# Fitting a nanobody to a Macrococcus DUF1801 protein

The starting design is a 122-residue nanobody that meets its target, a DUF1801 domain-containing protein from Macrococcus, mainly through its CDR2 and CDR3 loops. Every structure and binding outcome here is computed, not measured.

Target: MNQETVYMDEFVSKLCDDKRTQFQQLYQLFKETSGYEGVLWGPSMVGFGEYHYEIDEKFEGDAPLVAFAIKKNKISLYLAPDNDERDVLLKSLGKHTVGKTCVYINQIEDIDTEVLKALIKSTMQYLKKKYQKT

Starting nanobody: QVQLQESGGGLVQAGGSLRLSCAVSGSTDGIDIEDWYRQAPGKQRELVASLLDGVIQLYADSVKGRFTITRDNAKNTVYLQMNSLKPEDTAVYYCHAASDLEDPDEGDLDYWGQGTQVTVSS

The two are predicted to dock like this:
């Protein structure tokens, strides 16, 4: 097991039981769908893959291709907001809220996980096409 | 209610460094975005650096490679480390915190600090 797996086990051990169950289901879904192991980005964001983005030649940064975070009162899904296909797929996701950047759900049971898998795949394909040129 | 208190500004010579701090207090459960803005005399306030969820960093190209935004979660404090300072960096620097979600009844929920002056002499 690499060092990232050790940090993940420690993080998971600190979650209460219901959040741990949500985490395990989301982690497995994101891992299997993305093909990446999850990596902690800071205290609670679990990222899968990585890319460098630029906005209007004025701003830039690094981010995971897709990610989730279990928060106190919500689950944040990091699915590129400028992907037009995202808005179409969200219509079938189930109960959610859309922020300026993230999609929020209360629990995995409120959504259709096959639609979430499609969202993950769409997001990764979009970002790889947009930013990962050779 | 969220309260933001900046510190660490001052006078520094070109090429020098400063670290700005923004202590975040109050009920922060709805805060997803923490930023640094600056405003030079006669100019519009501009975004310098941003953190989404304390980890996803965004930088203006004018400060890329010189400025670093970080967060200390134990102290609930956001930092802006400013290196290789230039006279053009002279401005009042503002800490800003916001929700990723818009409140339909009250509009955007955001909070501003009072600002801290940074002056870079040549």
């Amino acid at each position: 097991m690499n060092q990232e797996t050790v940090y993940m086990d420690e993080f998971v051990s600190k979650l209460c039981d219901d959040k741990r169950t949500q985490f395990q289901q989301l982690y497995q879904l994101f891992k299997e769908t993305s093909g990446y192991e999850g990596v902690l980005w800071g205290p609670s964001m679990v990222g899968f893959g990585e890319y460098h983005y630029e906005i209007d030649e004025k701003f830039e940064g690094d981010a995971p291709l897709v990610a989730f975070a279990i928060k106190k009162n919500k689950i944040s899904l990091y699915l590129a907001p400028d992907n037009d296909e995202r808005d179409v797929l969200l219509k079938s996701l189930g109960k959610h809220t859309v922020g300026k950047t993230c999609v929020y759900i209360n629990q995995i049971e409120d959504i259709d996980t096959e639609v979430l898998k499609a969202l993950i795949k769409s997001t990764m394909q979009y970002l790889k096409k947009k930013y990962q040129k050779t | 209610q969220v309260q933001l208190q900046e510190s660490g500004g001052g006078l520094v010579q070109a090429g020098g460094s400063l670290r700005l701090s923004c202590a975040v207090s109050g009920s922060t459960d709805g805060i997803d975005i923490e930023d640094w803005y600056r405003q030079a005399p006669g100019k519009q306030r501009e975004l310098v650096a941003s953190l989404l969820d304390g980890v996803i960093q965004l930088y203006a190209d004018s400060v890329k490679g010189r400025f670093t935004i970080t967060r200390d979660n134990a102290k609930n404090t956001v930092y802006l480390q400013m290196n290789s300072l230039k006279p053009e960096d002279t401005a009042v620097y503002y800490c800003h915190a916001a929700s990723d979600l818009e409140d339909p009844d009250e509009g955007d929920l955001d909070y501003w600090g009072q600002g801290t002056q940074v002056t870079v002499s040549s």

Numbering is sequential along each chain, with no antibody scheme. In CDR2, V55 and I56 cover the target's hydrophobic W41 and M45, D53 pairs with target K71, and Y59 makes a backbone hydrogen bond to target E60. In CDR3, D100 hydrogen-bonds to the target loop from K100 to C102, while L101 rests against target T97 and Y104.

Each mutant is built on the best design so far, called the template.

## V55I and Y59F

Problem: Following V55I and Y59F, how does the binder compare with the template?

Solution: It is predicted to bind worse. Isoleucine touches target W41, G42 and M45 as valine does, and phenylalanine keeps the backbone bond to target E60. These unchanged contacts do not explain the loss.

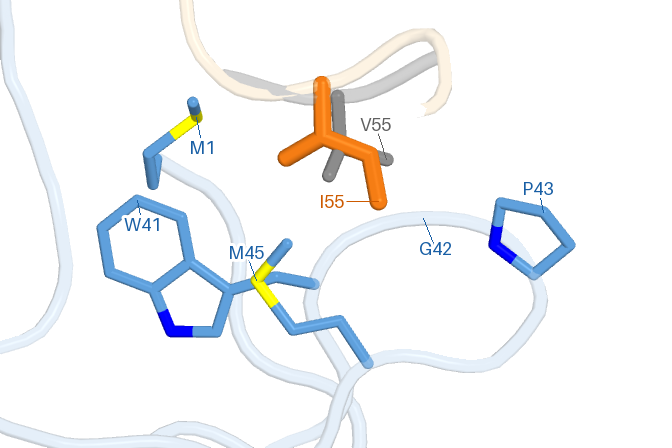
V55I beside target W41, G42 and M45, with the old side chain gray, the new one orange and target residues blue. Only one of the repeated predictions is pictured each time, with dashes for its possible hydrogen bonds; the text goes by what most predictions agree on, which may be fewer bonds.

## D53Y and L101F

Problem: Is the mutant with D53Y and L101F at least as good as the template?

Solution: No, it falls far short in the prediction and cannot be placed reliably. Tyrosine cannot reproduce the aspartate's salt bridge to target K71, and phenylalanine may crowd target T97 and Y104. Either substitution could be responsible.

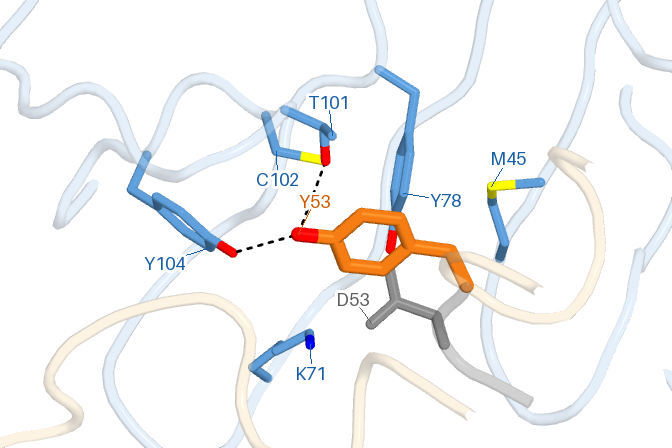
D53Y near target K71 and Y78.

## D100G and L101N

Problem: Do D100G and L101N weaken or strengthen the binder's grip?

Solution: They greatly weaken the modelled grip, leaving the pose uncertain. Glycine has no side chain to hydrogen-bond with target T101 and Y104, and polar asparagine is probably a poor replacement for leucine against target T97 and Y104.

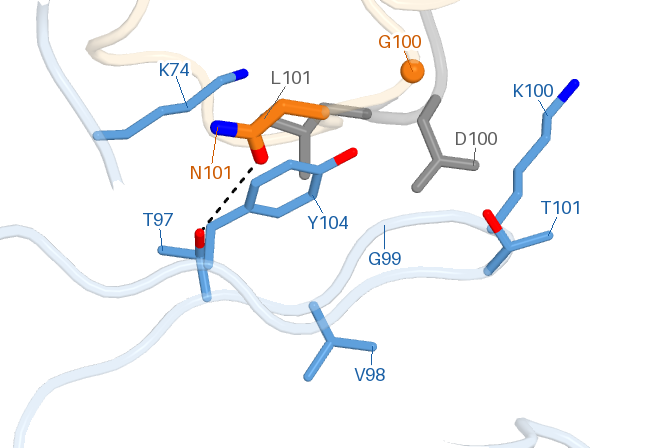
D100G and L101N beside target T97, K100, T101 and Y104.

## D53W and V55Q

Problem: Does the mutant with D53W and V55Q bind less well than the template?

Solution: Yes, it is expected to bind less well, and no dependable pose emerges. Tryptophan removes the carboxylate that engages target K71 and Y78, while glutamine brings a polar amide to target W41 and M45. Both are plausible costs.

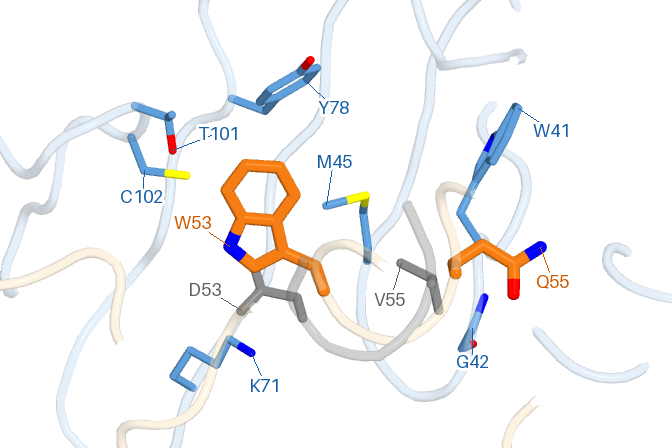
D53W and V55Q near target W41, M45, K71 and Y78.

## I56L and A98Q

Problem: After I56L and A98Q, how does binding compare with the template's?

Solution: Predicted binding is better, and this mutant becomes the template. Leucine keeps isoleucine's contacts with target W41, M45 and A63. In CDR3, where alanine has no steady partner, Q98 hydrogen-bonds to target K100, and the backbone of binder S99 now does too. These bonds may explain the gain, though leucine's shape could also contribute.

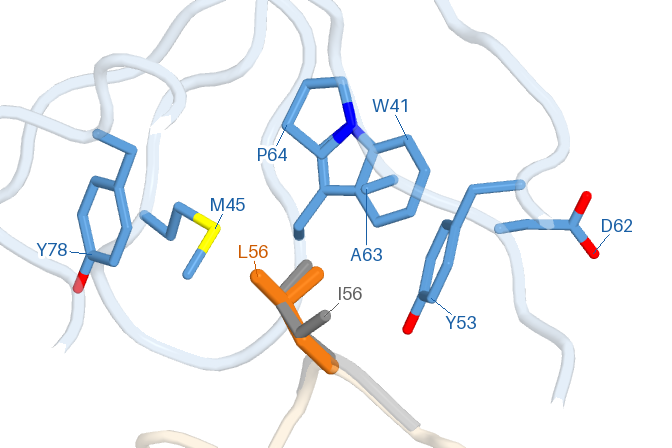
I56L among target W41, M45, A63 and P64.

## L58T and D100Q

Problem: With the template as the bar, does the mutant carrying L58T and D100Q clear it?

Solution: Yes, it is predicted to surpass the template, and both substitutions are kept. Threonine gives up leucine's contacts with target I55, F59 and E60, but stays against target Y53 and adds a hydrogen bond to it. Glutamine preserves the bonds to target K100, T101 and C102, loses the one to Y104, and lies against C102 and Y104. Well-placed polar groups may matter more than broad contact, but neither substitution can be credited alone.

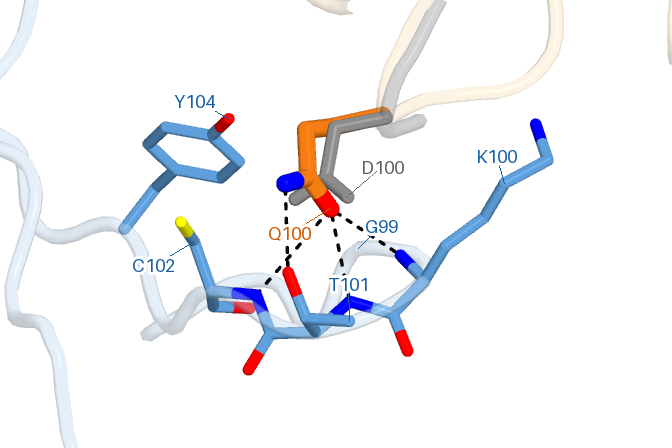
D100Q beside target K100, T101, C102 and Y104.

## T58F and S99Y

Problem: Is the grip stronger or weaker with T58F and S99Y?

Solution: The computed grip is much weaker, with no trustworthy pose. Phenylalanine lacks threonine's hydroxyl for bonding to target Y53. Binder S99 reaches target K100 through its backbone, which a bulky tyrosine might displace.

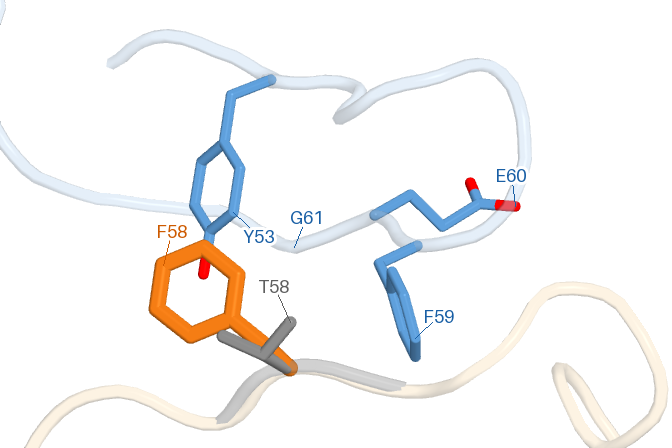
T58F laid onto the earlier design's pose, near target Y53, F59 and E60.

## G30R and Q57A

Problem: Do G30R and Q57A make the nanobody bind less well than the template?

Solution: No, it is predicted to bind better and becomes the new template. Binder Q57 only grazes target Y53 and E60 to D62, whereas A57 makes a backbone hydrogen bond to that tyrosine, perhaps because a small side chain lets CDR2 settle. Position 30 in CDR1 has no steady contact before or after, so its share is unclear. The gain comes despite binder D108 losing its salt bridge to target K100.

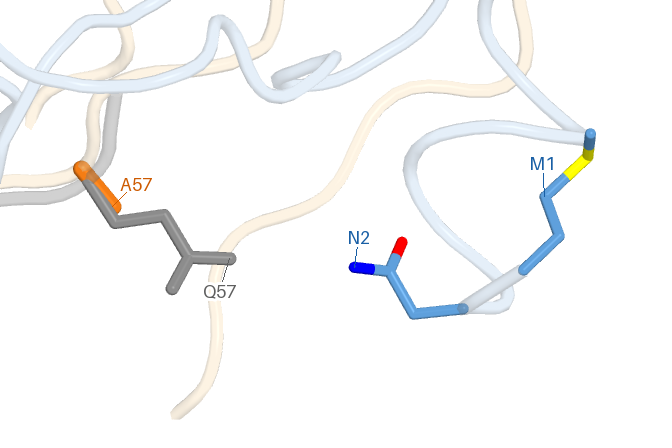
Q57A with target M1 and N2.

## V55M and A57R

Problem: How does the binder compare with the template following V55M and A57R?

Solution: It is expected to bind far worse. Methionine extends valine's contact with target W41 and M45 to G42, P43 and S44. However, arginine loses the backbone bond to target Y53 and merely brushes the surface, and binder L52 leaves target Y78. The longer side chains may shift CDR2 out of place.

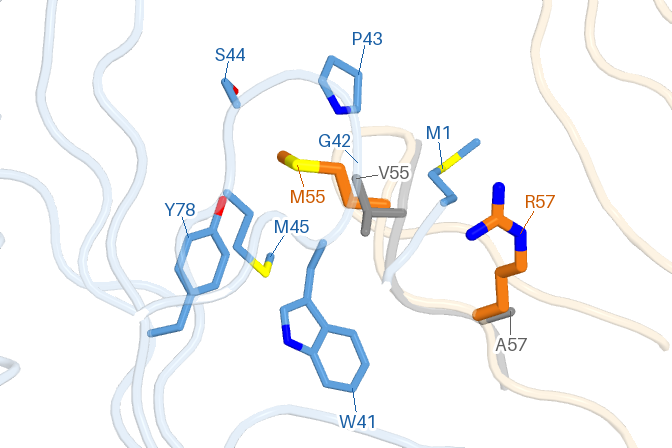
V55M and A57R with target W41, P43, M45 and Y78.

## L56G and T58Y

Problem: Does the mutant with L56G and T58Y at least match the template?

Solution: No, its predicted binding falls far short, and its placement is uncertain. Glycine removes the side chain covering target W41, M45, A63 and P64. Tyrosine may be too large for threonine's place beside target Y53.

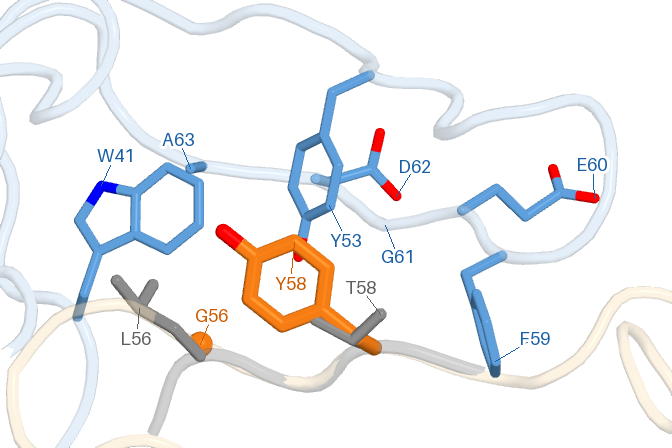
L56G and T58Y laid onto the earlier design's pose, near target W41, Y53, F59 and A63.

## Q98R and Q100D

Problem: Do Q98R and Q100D tighten or loosen the hold on the target?

Solution: They loosen the modelled hold. Arginine finds no steady partner, and the hydrogen bonds from binder positions 98 and 99 to target K100 disappear, possibly because arginine and lysine repel. Aspartate recovers its original contacts and binder D108 regains its salt bridge, but these do not compensate.

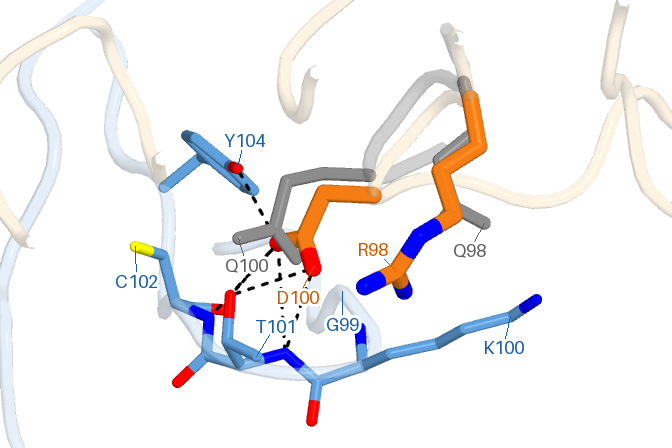
Q98R and Q100D beside target K100, T101 and Y104.

## S99E and D108R

Problem: Is binding poorer than the template's with S99E and D108R?

Solution: Yes, it is predicted to be far poorer, with no reliable pose. In the template, S99 bonds to target K100 through its backbone and D108 lightly touches it. Arginine may repel that lysine, and glutamate, though complementary in charge, may disturb the shape of CDR3.

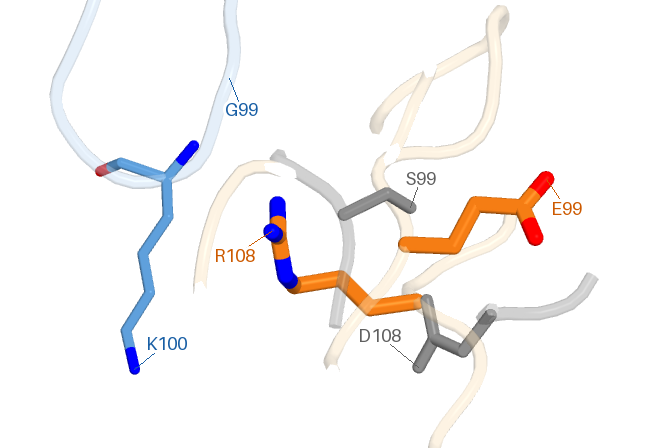
S99E and D108R near target G99 and K100.

## T58S and Q100D

Problem: Where do T58S and Q100D leave the binder relative to the template?

Solution: Its computed binding is far worse. Serine keeps a hydroxyl yet loses steady contact with target Y53, and binder D61 stops resting against target K58. Aspartate again makes its original contacts. The loss is larger than when Q100D accompanies Q98R, which suggests that threonine's methyl group helps seat position 58.

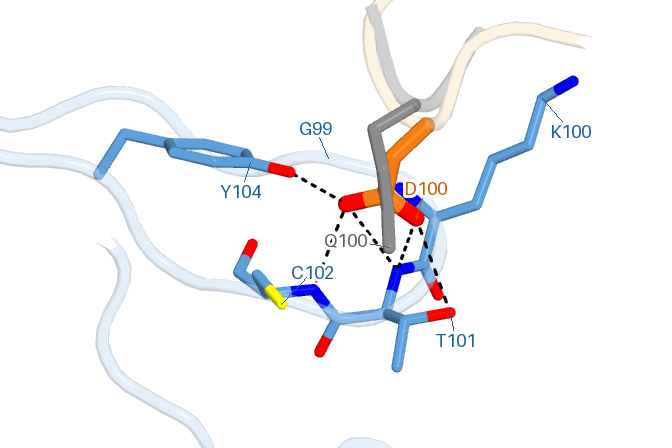
Q100D beside target G99, K100, T101 and Y104.

## L56F and Y59I

Problem: Does the mutant with L56F and Y59I meet the template's standard?

Solution: No, the prediction puts it far below. Phenylalanine adds target Y78 to leucine's contacts, isoleucine keeps the backbone bond to target E60, and binder T58 gains contact with target F59. The contacts do not explain the drop, although the ring may strain the fit.

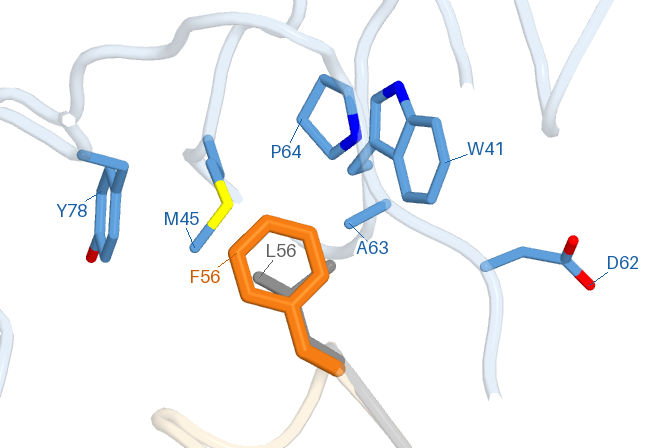
L56F among target W41, M45, P64 and Y78.

## Q100M and L101Y

Problem: Do Q100M and L101Y strengthen or weaken the grip?

Solution: They are expected to weaken it greatly, and the pose is unresolved. Methionine resembles glutamine in length but has no amide to bond with the target loop around T101. Tyrosine may also overfill leucine's place against target T97 and Y104.

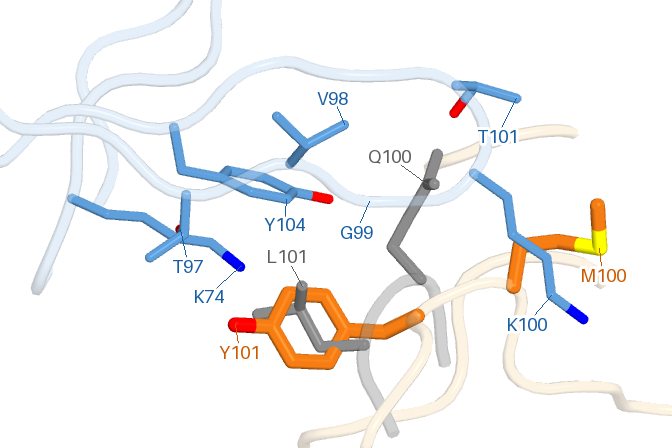
Q100M and L101Y near target T97, T101 and Y104.

## Q98W and D108W

Problem: Does the mutant with Q98W and D108W bind less well than the template?

Solution: Yes, far less well in the prediction, with no convincing placement. Binder Q98 hydrogen-bonds to target K100 and D108 lies just within its reach. Two large indole rings probably sacrifice that bond and crowd CDR3.

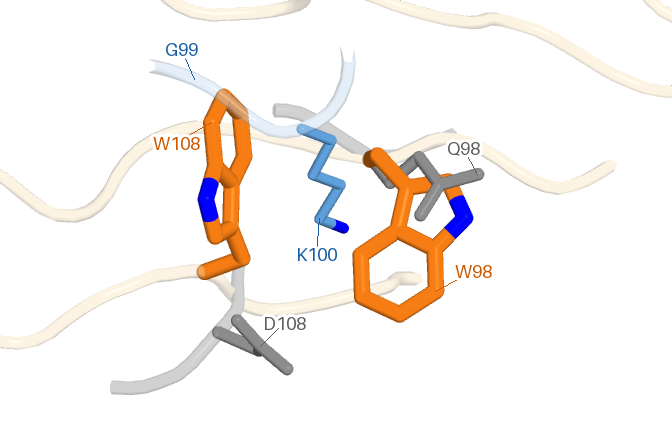
Q98W and D108W laid onto the earlier design's pose, near target G99 and K100.

## Y59R and L101I

Problem: Following Y59R and L101I, how does binding compare with the template's?

Solution: Predicted binding is comparable, and the template stays. Arginine keeps the backbone bond to target E60 and adds packing and a salt bridge there, but binder K64 loses its own bridge to that glutamate, so the exchange may be even. Binder D61 no longer sits near the like charge of target E60, and T58 gains contact with target F59. Isoleucine meets target T97 and Y104 as leucine does.

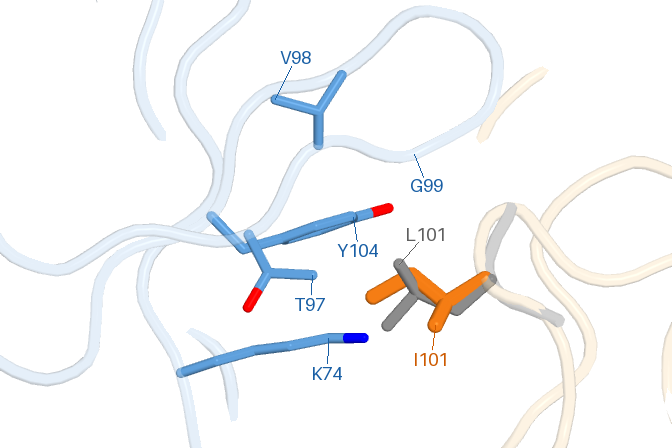
L101I beside target T97 and Y104.

## The design with G30R, I56L, Q57A, L58T, A98Q and D100Q

The best design carries these six substitutions. It is predicted to bind far better than the start, with a confidently modelled interface.

Final nanobody: QVQLQESGGGLVQAGGSLRLSCAVSGSTDRIDIEDWYRQAPGKQRELVASLLDGVLATYADSVKGRFTITRDNAKNTVYLQMNSLKPEDTAVYYCHAQSQLEDPDEGDLDYWGQGTQVTVSS

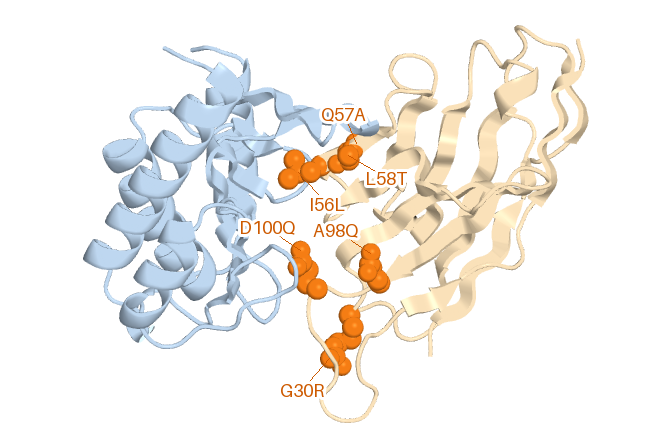
The final complex, with the target pale blue, the binder pale orange and side chains that differ from the start as orange spheres.

## What this target wants

Because the substitutions come in pairs, preferences at single positions are inferences. In CDR2, the predictions favor aspartate at 53 for target K71 and Y78, and moderately sized aliphatic residues, V55 and L56, over target W41 and M45. They also favor a small residue at 57 and threonine at 58, both bonding to target Y53. Binder position 59 holds target E60 through its backbone, and either tyrosine or arginine appears acceptable there.

In CDR3, the predictions favor neutral hydrogen-bonding residues, Q98, S99 and Q100, along the target loop from K100 to C102, followed by leucine or isoleucine at 101 against target T97 and Y104.

They argue against aromatic residues at binder positions 53, 56, 58, 98, 99, 101 and 108, glycine at 56 or 100, and arginine close to target K100. Extra contact alone is a poor guide, since mutants with larger side chains at 55 or 56 touch more of the target there yet are predicted to bind far worse.